# Mutating a minibinder against a Lactobacillaceae transposase family protein

The target, a transposase family protein from Lactobacillaceae or possibly one domain of it: MDDSIKDALGITDTRVTFDEKFKQTHSEEITPKGVAYVWNLKLSYPMNCPNCKKRMNYNGTKTVIHQAIPTGTKLNFFRIRKQKYLCKYCGNTEIAMLKDVTALYSFSLTPDQQEANH

The starting binder: NPRIRRQALATRQYLIGVVFNLLSVEDGTAKFARTPGERRAQRAILRRNLSEANARARRLEAAL

Every structure and every effect on binding described here comes from computation, with a score for the interface standing in for experiment.

## Step 1: leucine 50 to valine

Problem: What does a shorter side chain do in the binder's second helix?

Solution: The variant scores about level with the start, which remains the incumbent. Val50 rests against target Ser4 just as Leu50 does, so this contact apparently does not need leucine's reach.

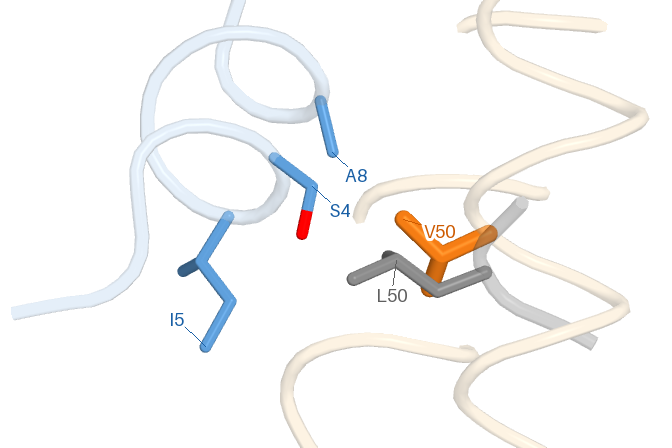
Leucine 50 to valine near target Ser4, Ile5 and Ala8, with the old side chain gray, the new one orange and target residues blue. Throughout, dashed lines are the polar contacts of just the one model drawn; the text goes by what most predictions agree on, which may be fewer bonds.

## Step 2: leucine 9 to arginine, glutamine 13 to glutamate, leucine 50 to proline

Problem: How does the binder take two new charges and a proline?

Solution: It scores far below the incumbent, with no reliable placement on the target. In the incumbent, Leu9 and Gln13 both lie against target Ile69, a greasy neighbor that may suit charges poorly. Pro50 could also disrupt the second helix.

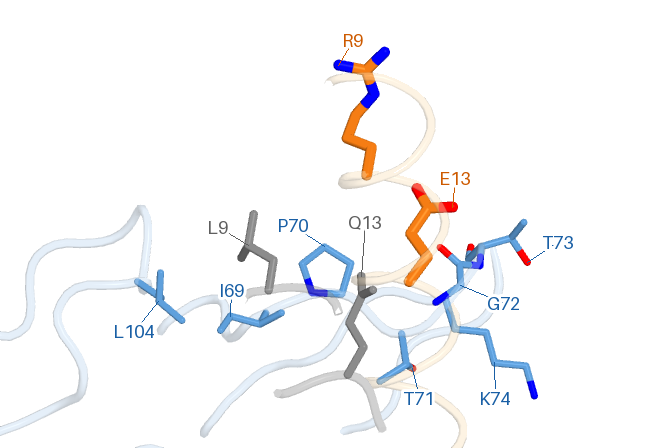
Glutamine 13 to glutamate and leucine 9 to arginine near target Ile69, Pro70 and Leu104.

## Step 3: leucine 9 to methionine, leucine 50 to tyrosine, arginine 58 to phenylalanine

Problem: Do Met9, Tyr50 and Phe58 improve the binder?

Solution: The trio is far inferior by the score, and its position is uncertain. Phenylalanine cannot keep Arg58's salt bridge to target Asp7, and tyrosine may crowd target Ser4, though neither effect is isolated.

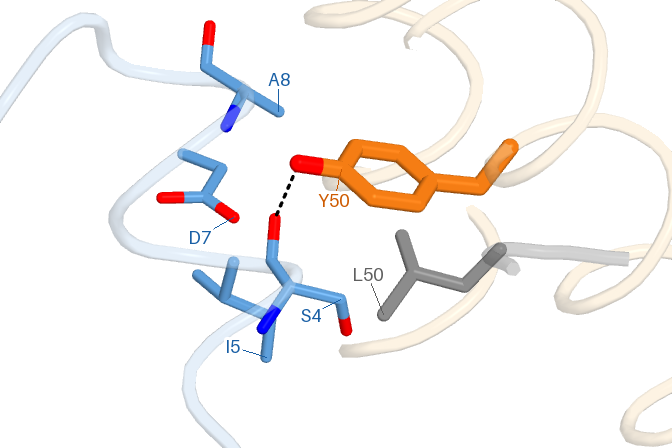
Leucine 50 to tyrosine beside target Ser4, Ile5, Asp7 and Ala8.

## Step 4: arginine 5 to serine, alanine 8 to glutamine, leucine 23 to phenylalanine

Problem: What follows from these changes along the first helix?

Solution: The variant comes out far behind, without a dependable predicted complex. Binder Arg5 normally leans on target Leu104, which binder Ala8 only grazes, while Leu23 meets target His26 and Trp39. Lost reach at position 5 or a rigid ring at 23 could be responsible.

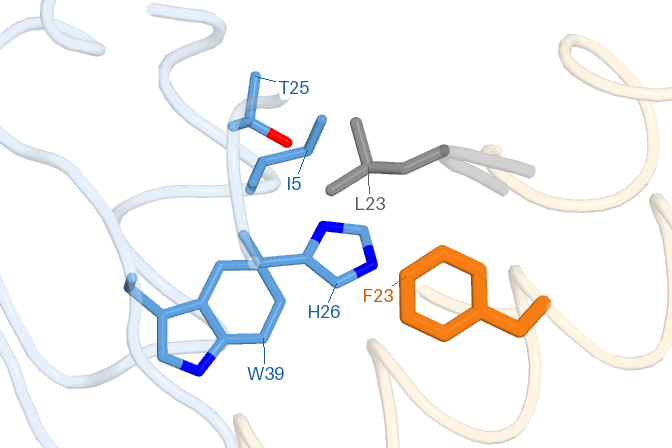
Leucine 23 to phenylalanine near target Ile5, His26 and Trp39.

## Step 5: glutamine 13 to isoleucine, glycine 17 to proline, arginine 34 to proline

Problem: How does the binder fare with an isoleucine and two prolines?

Solution: It is predicted to bind more tightly and becomes the incumbent. Ile13 gives up glutamine's hydrogen bond to the backbone of target Pro70 but lies against target Ile69 and Thr71, a plausible home for a branched hydrocarbon. Pro17 brushes target Tyr37 and Thr71, while loop position 34 makes no lasting contact before or after.

Elsewhere, binder Arg12 gains a salt bridge to target Asp7 while leaving target Ala8 and Ile69, Ile16 reaches target Tyr37, and Arg5 leaves target Leu104. No single mutation can claim the gain.

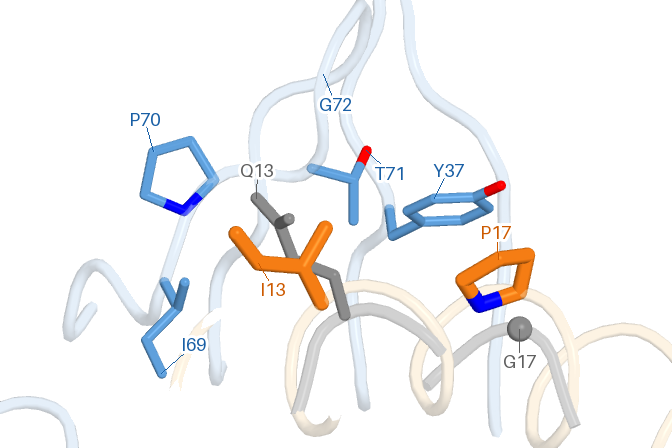
Glutamine 13 to isoleucine and glycine 17 to proline near target Tyr37, Ile69 and Thr71.

## Step 6: aspartate 27 to glutamate

Problem: Does lengthening an acidic side chain matter?

Solution: Glu27 scores above the incumbent and is carried forward. Aspartate only skims target Gln24 and His26, whereas glutamate nestles against target Thr25 and hydrogen bonds to it. With the charge unchanged, extra reach is the likely explanation. Binder Phe20 also gains a backbone hydrogen bond to target His26.

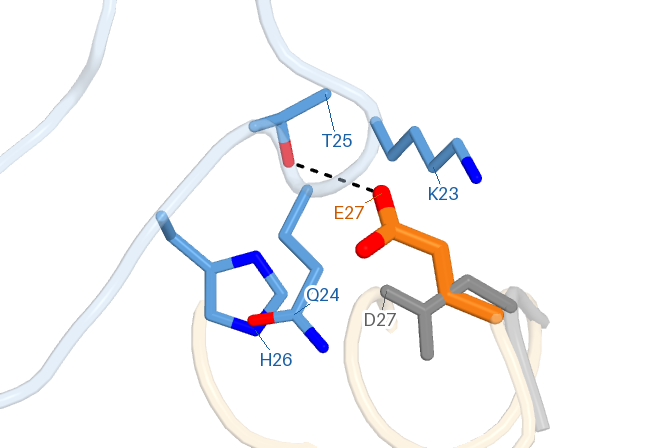
Aspartate 27 to glutamate beside target Gln24, Thr25 and His26.

## Step 7: isoleucine 13 to leucine, phenylalanine 20 to valine, leucine 50 to serine

Problem: What do Leu13, Val20 and Ser50 do together?

Solution: They fall far below the incumbent, and the binder finds no convincing position. Phe20 spreads across target His26, Ser27, Glu28, Tyr37 and Trp39. Valine could hardly cover that aromatic-rich strand surface, making it the leading suspect among the three.

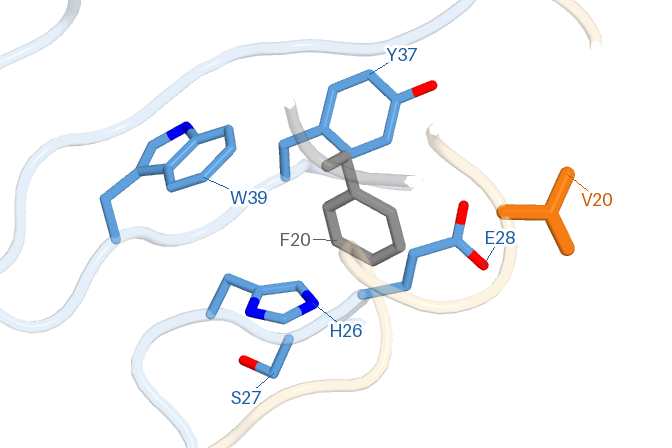
Phenylalanine 20 to valine near target His26, Tyr37 and Trp39.

## Step 8: leucine 9 to proline, leucine 23 to tyrosine, serine 24 to leucine

Problem: Where do Pro9, Tyr23 and Leu24 leave the design?

Solution: It is predicted to bind far more weakly, in no well-defined arrangement. Leucine cannot reproduce Ser24's side-chain hydrogen bond to target His26. Tyrosine may not fit Leu23's place among target Ile5, Phe18 and Trp39, and proline may distort the first helix.

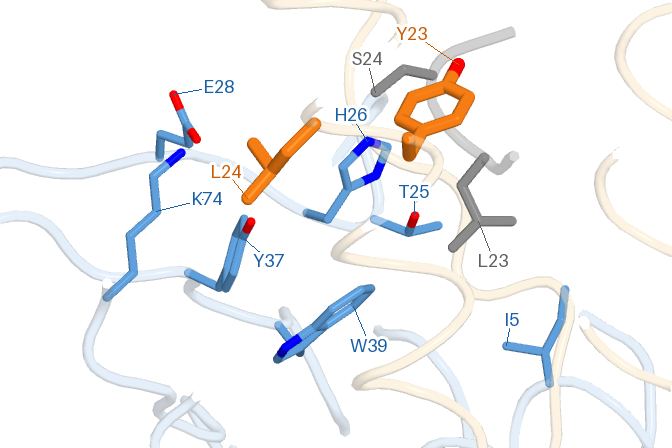
Leucine 23 to tyrosine and serine 24 to leucine near target Ile5, His26 and Trp39.

## Step 9: arginine 47 to histidine

Problem: Can histidine stand in for arginine in the second helix?

Solution: His47 is far inferior by the score, with no trustworthy binding position. Arg47 forms a salt bridge with target Asp2 and a hydrogen bond with target Ser4. Histidine is shorter and mostly neutral, but without a dependable structure, lost contacts cannot be told apart from an awkwardly fitting ring.

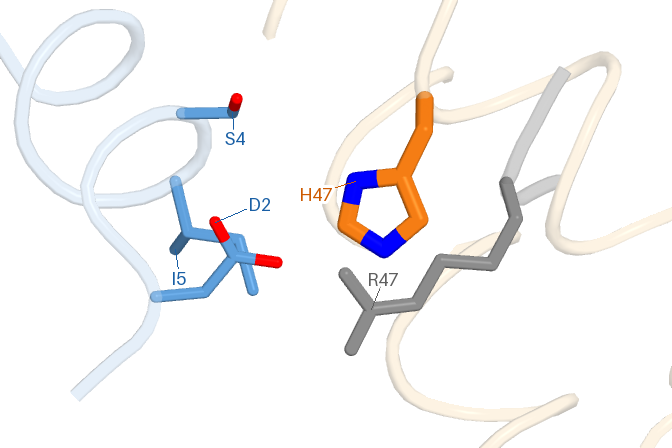
Arginine 47 to histidine near target Asp2, Ser4 and Ile5.

## Step 10: asparagine 54 to leucine

Problem: What happens when an amide gives way to a similarly sized hydrocarbon?

Solution: Leu54 comes out ahead in the prediction and joins the incumbent. Asn54 hydrogen bonds to the backbone of target Ser4 and Ala8, while leucine simply fits against target Ser4, Asp7 and Ala8. Nonpolar cover may be worth more on this target helix, and leucine also favors helix formation in the binder.

The gain comes despite Leu9 slipping from target Ile69, Leu23 leaving target Trp39, and Ser24 losing its backbone hydrogen bond to target His26.

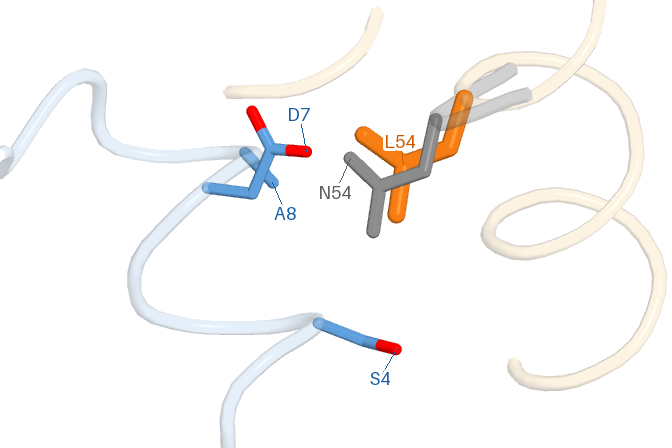
Asparagine 54 to leucine beside target Ser4, Asp7 and Ala8.

## Step 11: valine 19 to phenylalanine, leucine 50 to tryptophan, leucine 54 to glutamine

Problem: How do two rings and an amide affect the binder?

Solution: The variant scores far below the incumbent and cannot be placed reliably. Val19 sits among target Ile5, Leu9 and Trp39, where phenylalanine may lack room. Trp50 adds bulk beside the same target helix, and Gln54 makes a nonpolar contact polar again.

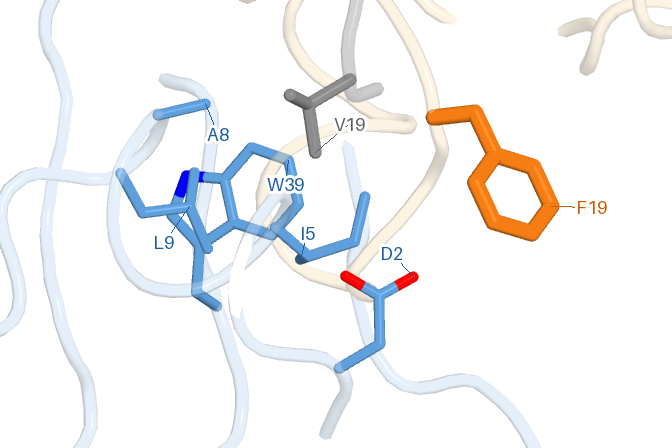
Valine 19 to phenylalanine near target Ile5, Leu9 and Trp39.

## Step 12: arginine 12 to tyrosine, valine 19 to leucine, leucine 23 to methionine

Problem: Are Tyr12, Leu19 and Met23 an improvement?

Solution: They come out far behind, leaving the complex ill defined. Arg12 holds target Asp7 through a salt bridge and a hydrogen bond to its backbone, and tyrosine lacks the charge to take over. The milder swaps beside target Ile5 may contribute too.

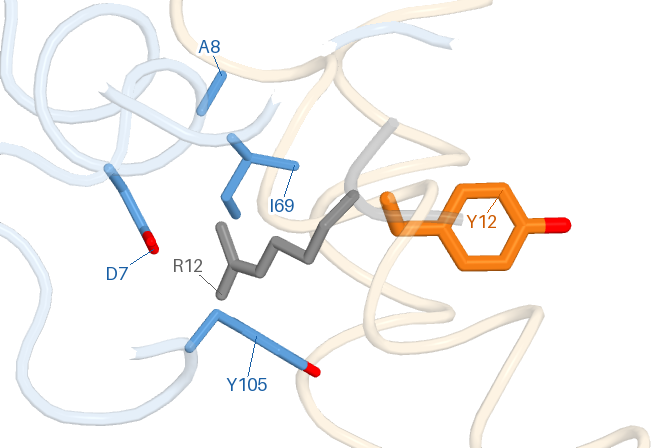
Arginine 12 to tyrosine near target Asp7, Ala8 and Tyr105.

## Step 13: proline 17 to histidine

Problem: What does histidine offer in place of a mid-helix proline?

Solution: His17 is predicted to bind more weakly, so Pro17 stays. Histidine presses against target Tyr37 and hydrogen bonds to it, where proline is only in light touch. However, Ile13 loses target Ile69 and Val19 loses target Ile5, suggesting that the new bond costs more valuable nonpolar contacts.

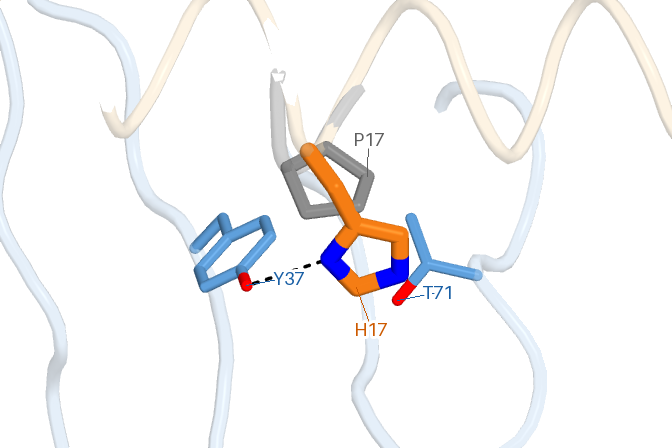
Proline 17 to histidine beside target Tyr37 and Thr71.

## Step 14: arginine 47 to asparagine

Problem: How does a small amide perform at this position?

Solution: Asn47 scores about even, and the incumbent keeps arginine. The salt bridge to target Asp2 disappears, while binder Leu9 and Ile16 regain target Ile69 and Ser24 recovers its backbone bond to target His26. The bridge thus looks dispensable here, so lost charge alone is a poor explanation for histidine's result in the earlier design.

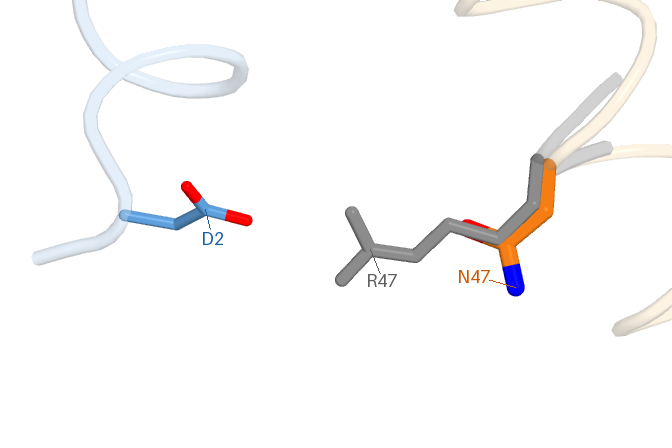
Arginine 47 to asparagine near target Asp2.

## Step 15: leucine 23 to alanine, serine 24 to tyrosine, glutamate 27 to asparagine

Problem: What comes of remodeling the end of the first helix?

Solution: The design is far inferior by the score, and its placement is doubtful. Alanine probably cannot fill Leu23's space against target Ile5 and Phe18. The other mutations put at risk Ser24's hydrogen bond to target His26 and Glu27's bonds to target Thr25.

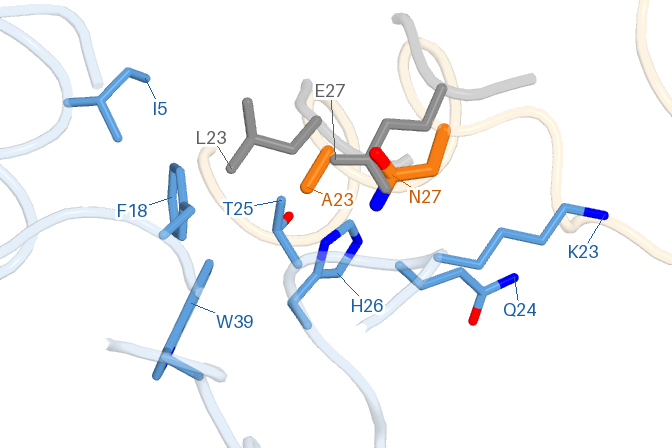
Leucine 23 to alanine and glutamate 27 to asparagine near target Ile5, Phe18 and Thr25.

## Step 16: leucine 9 to isoleucine

Problem: Does moving a side-chain branch make a difference?

Solution: The prediction is essentially a tie, and Leu9 remains. Leucine only grazes target Ile69 and Tyr105, while isoleucine meets target Phe107 and binder Ile16 regains target Ile69. This edge of the interface seems to accept either shape.

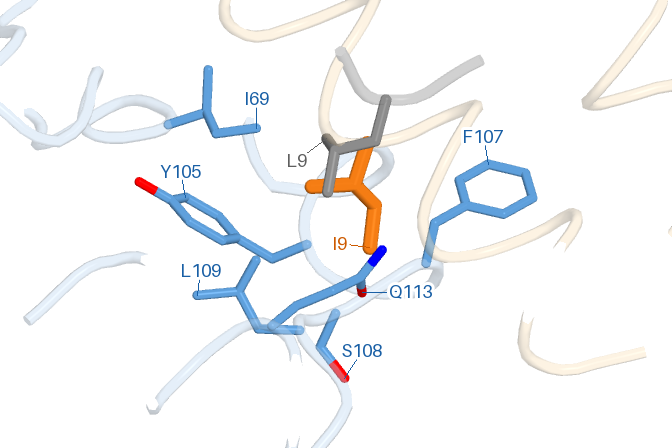
Leucine 9 to isoleucine near target Ile69, Tyr105 and Phe107.

## Step 17: arginine 12 to tyrosine, phenylalanine 20 to isoleucine, glutamate 27 to glutamine

Problem: How do Tyr12, Ile20 and Gln27 compare with the incumbent?

Solution: They score far below it, with no credible docked structure. The variant removes the charge facing target Asp7, the ring against target Tyr37 and Trp39, and the acid bonded to target Thr25. This echoes earlier losses involving positions 12 and 20, without isolating either.

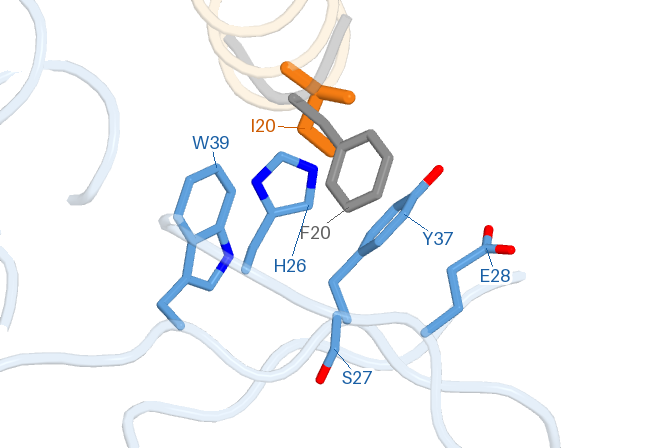
Phenylalanine 20 to isoleucine near target His26, Tyr37 and Trp39.

## Step 18: leucine 9 to methionine, isoleucine 16 to tryptophan, leucine 50 to tyrosine

Problem: What do Met9, Trp16 and Tyr50 bring?

Solution: The variant is predicted to bind far more weakly, and where it sits is unclear. Ile16 fits among target Leu9, Tyr37 and Thr71, a space tryptophan may overfill. Yet Met9 and Tyr50 also appear in step 3's large loss, so Trp16 need not be the cause.

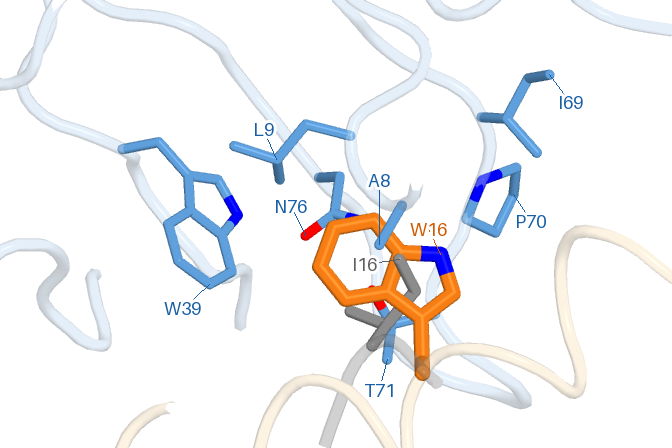
Isoleucine 16 to tryptophan near target Leu9, Trp39 and Thr71.

## The resulting design

The overall best is the incumbent from step 10, carrying Ile13, Pro17, Glu27, Pro34 and Leu54. It scores far above the start, and its interface is predicted with confidence.

Its sequence: NPRIRRQALATRIYLIPVVFNLLSVEEGTAKFAPTPGERRAQRAILRRNLSEALARARRLEAAL

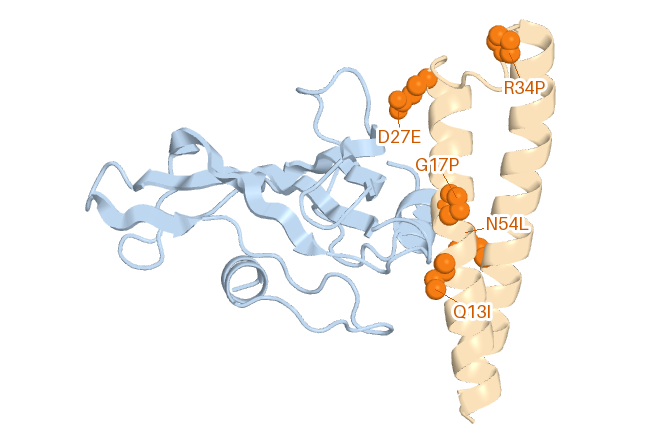
The final complex, with the target pale blue, the binder pale orange and side chains that differ from the start as orange spheres.

## What this target wants from a binder

The predictions favor a nonpolar face on the binder's first helix. Ile13 and Ile16 meet the target around Ile69, Thr71 and Tyr37, while Leu15, Val19 and Leu23 cover target Ala8, Ile5 and Phe18. Aromatic Phe20 spans target His26, Tyr37 and Trp39. On the second helix, leucine is preferred to asparagine at position 54.

Around this core, the modelled interface uses positive Arg12 and Arg58 against target Asp7, a small Ser24 bonded to target His26, and Glu61 bonded to target Tyr105. At position 27, glutamate's reach to target Thr25 is favored over aspartate. Val50, Asn47 and Ile9 are each tolerated without gain.

The clearest things to avoid are histidine at 17 or 47, each unfavorable alone. Combined mutations also caution, less decisively, against large rings at 16, 19, 23 or 50, losing the ring at 20, and removing the charge at 12.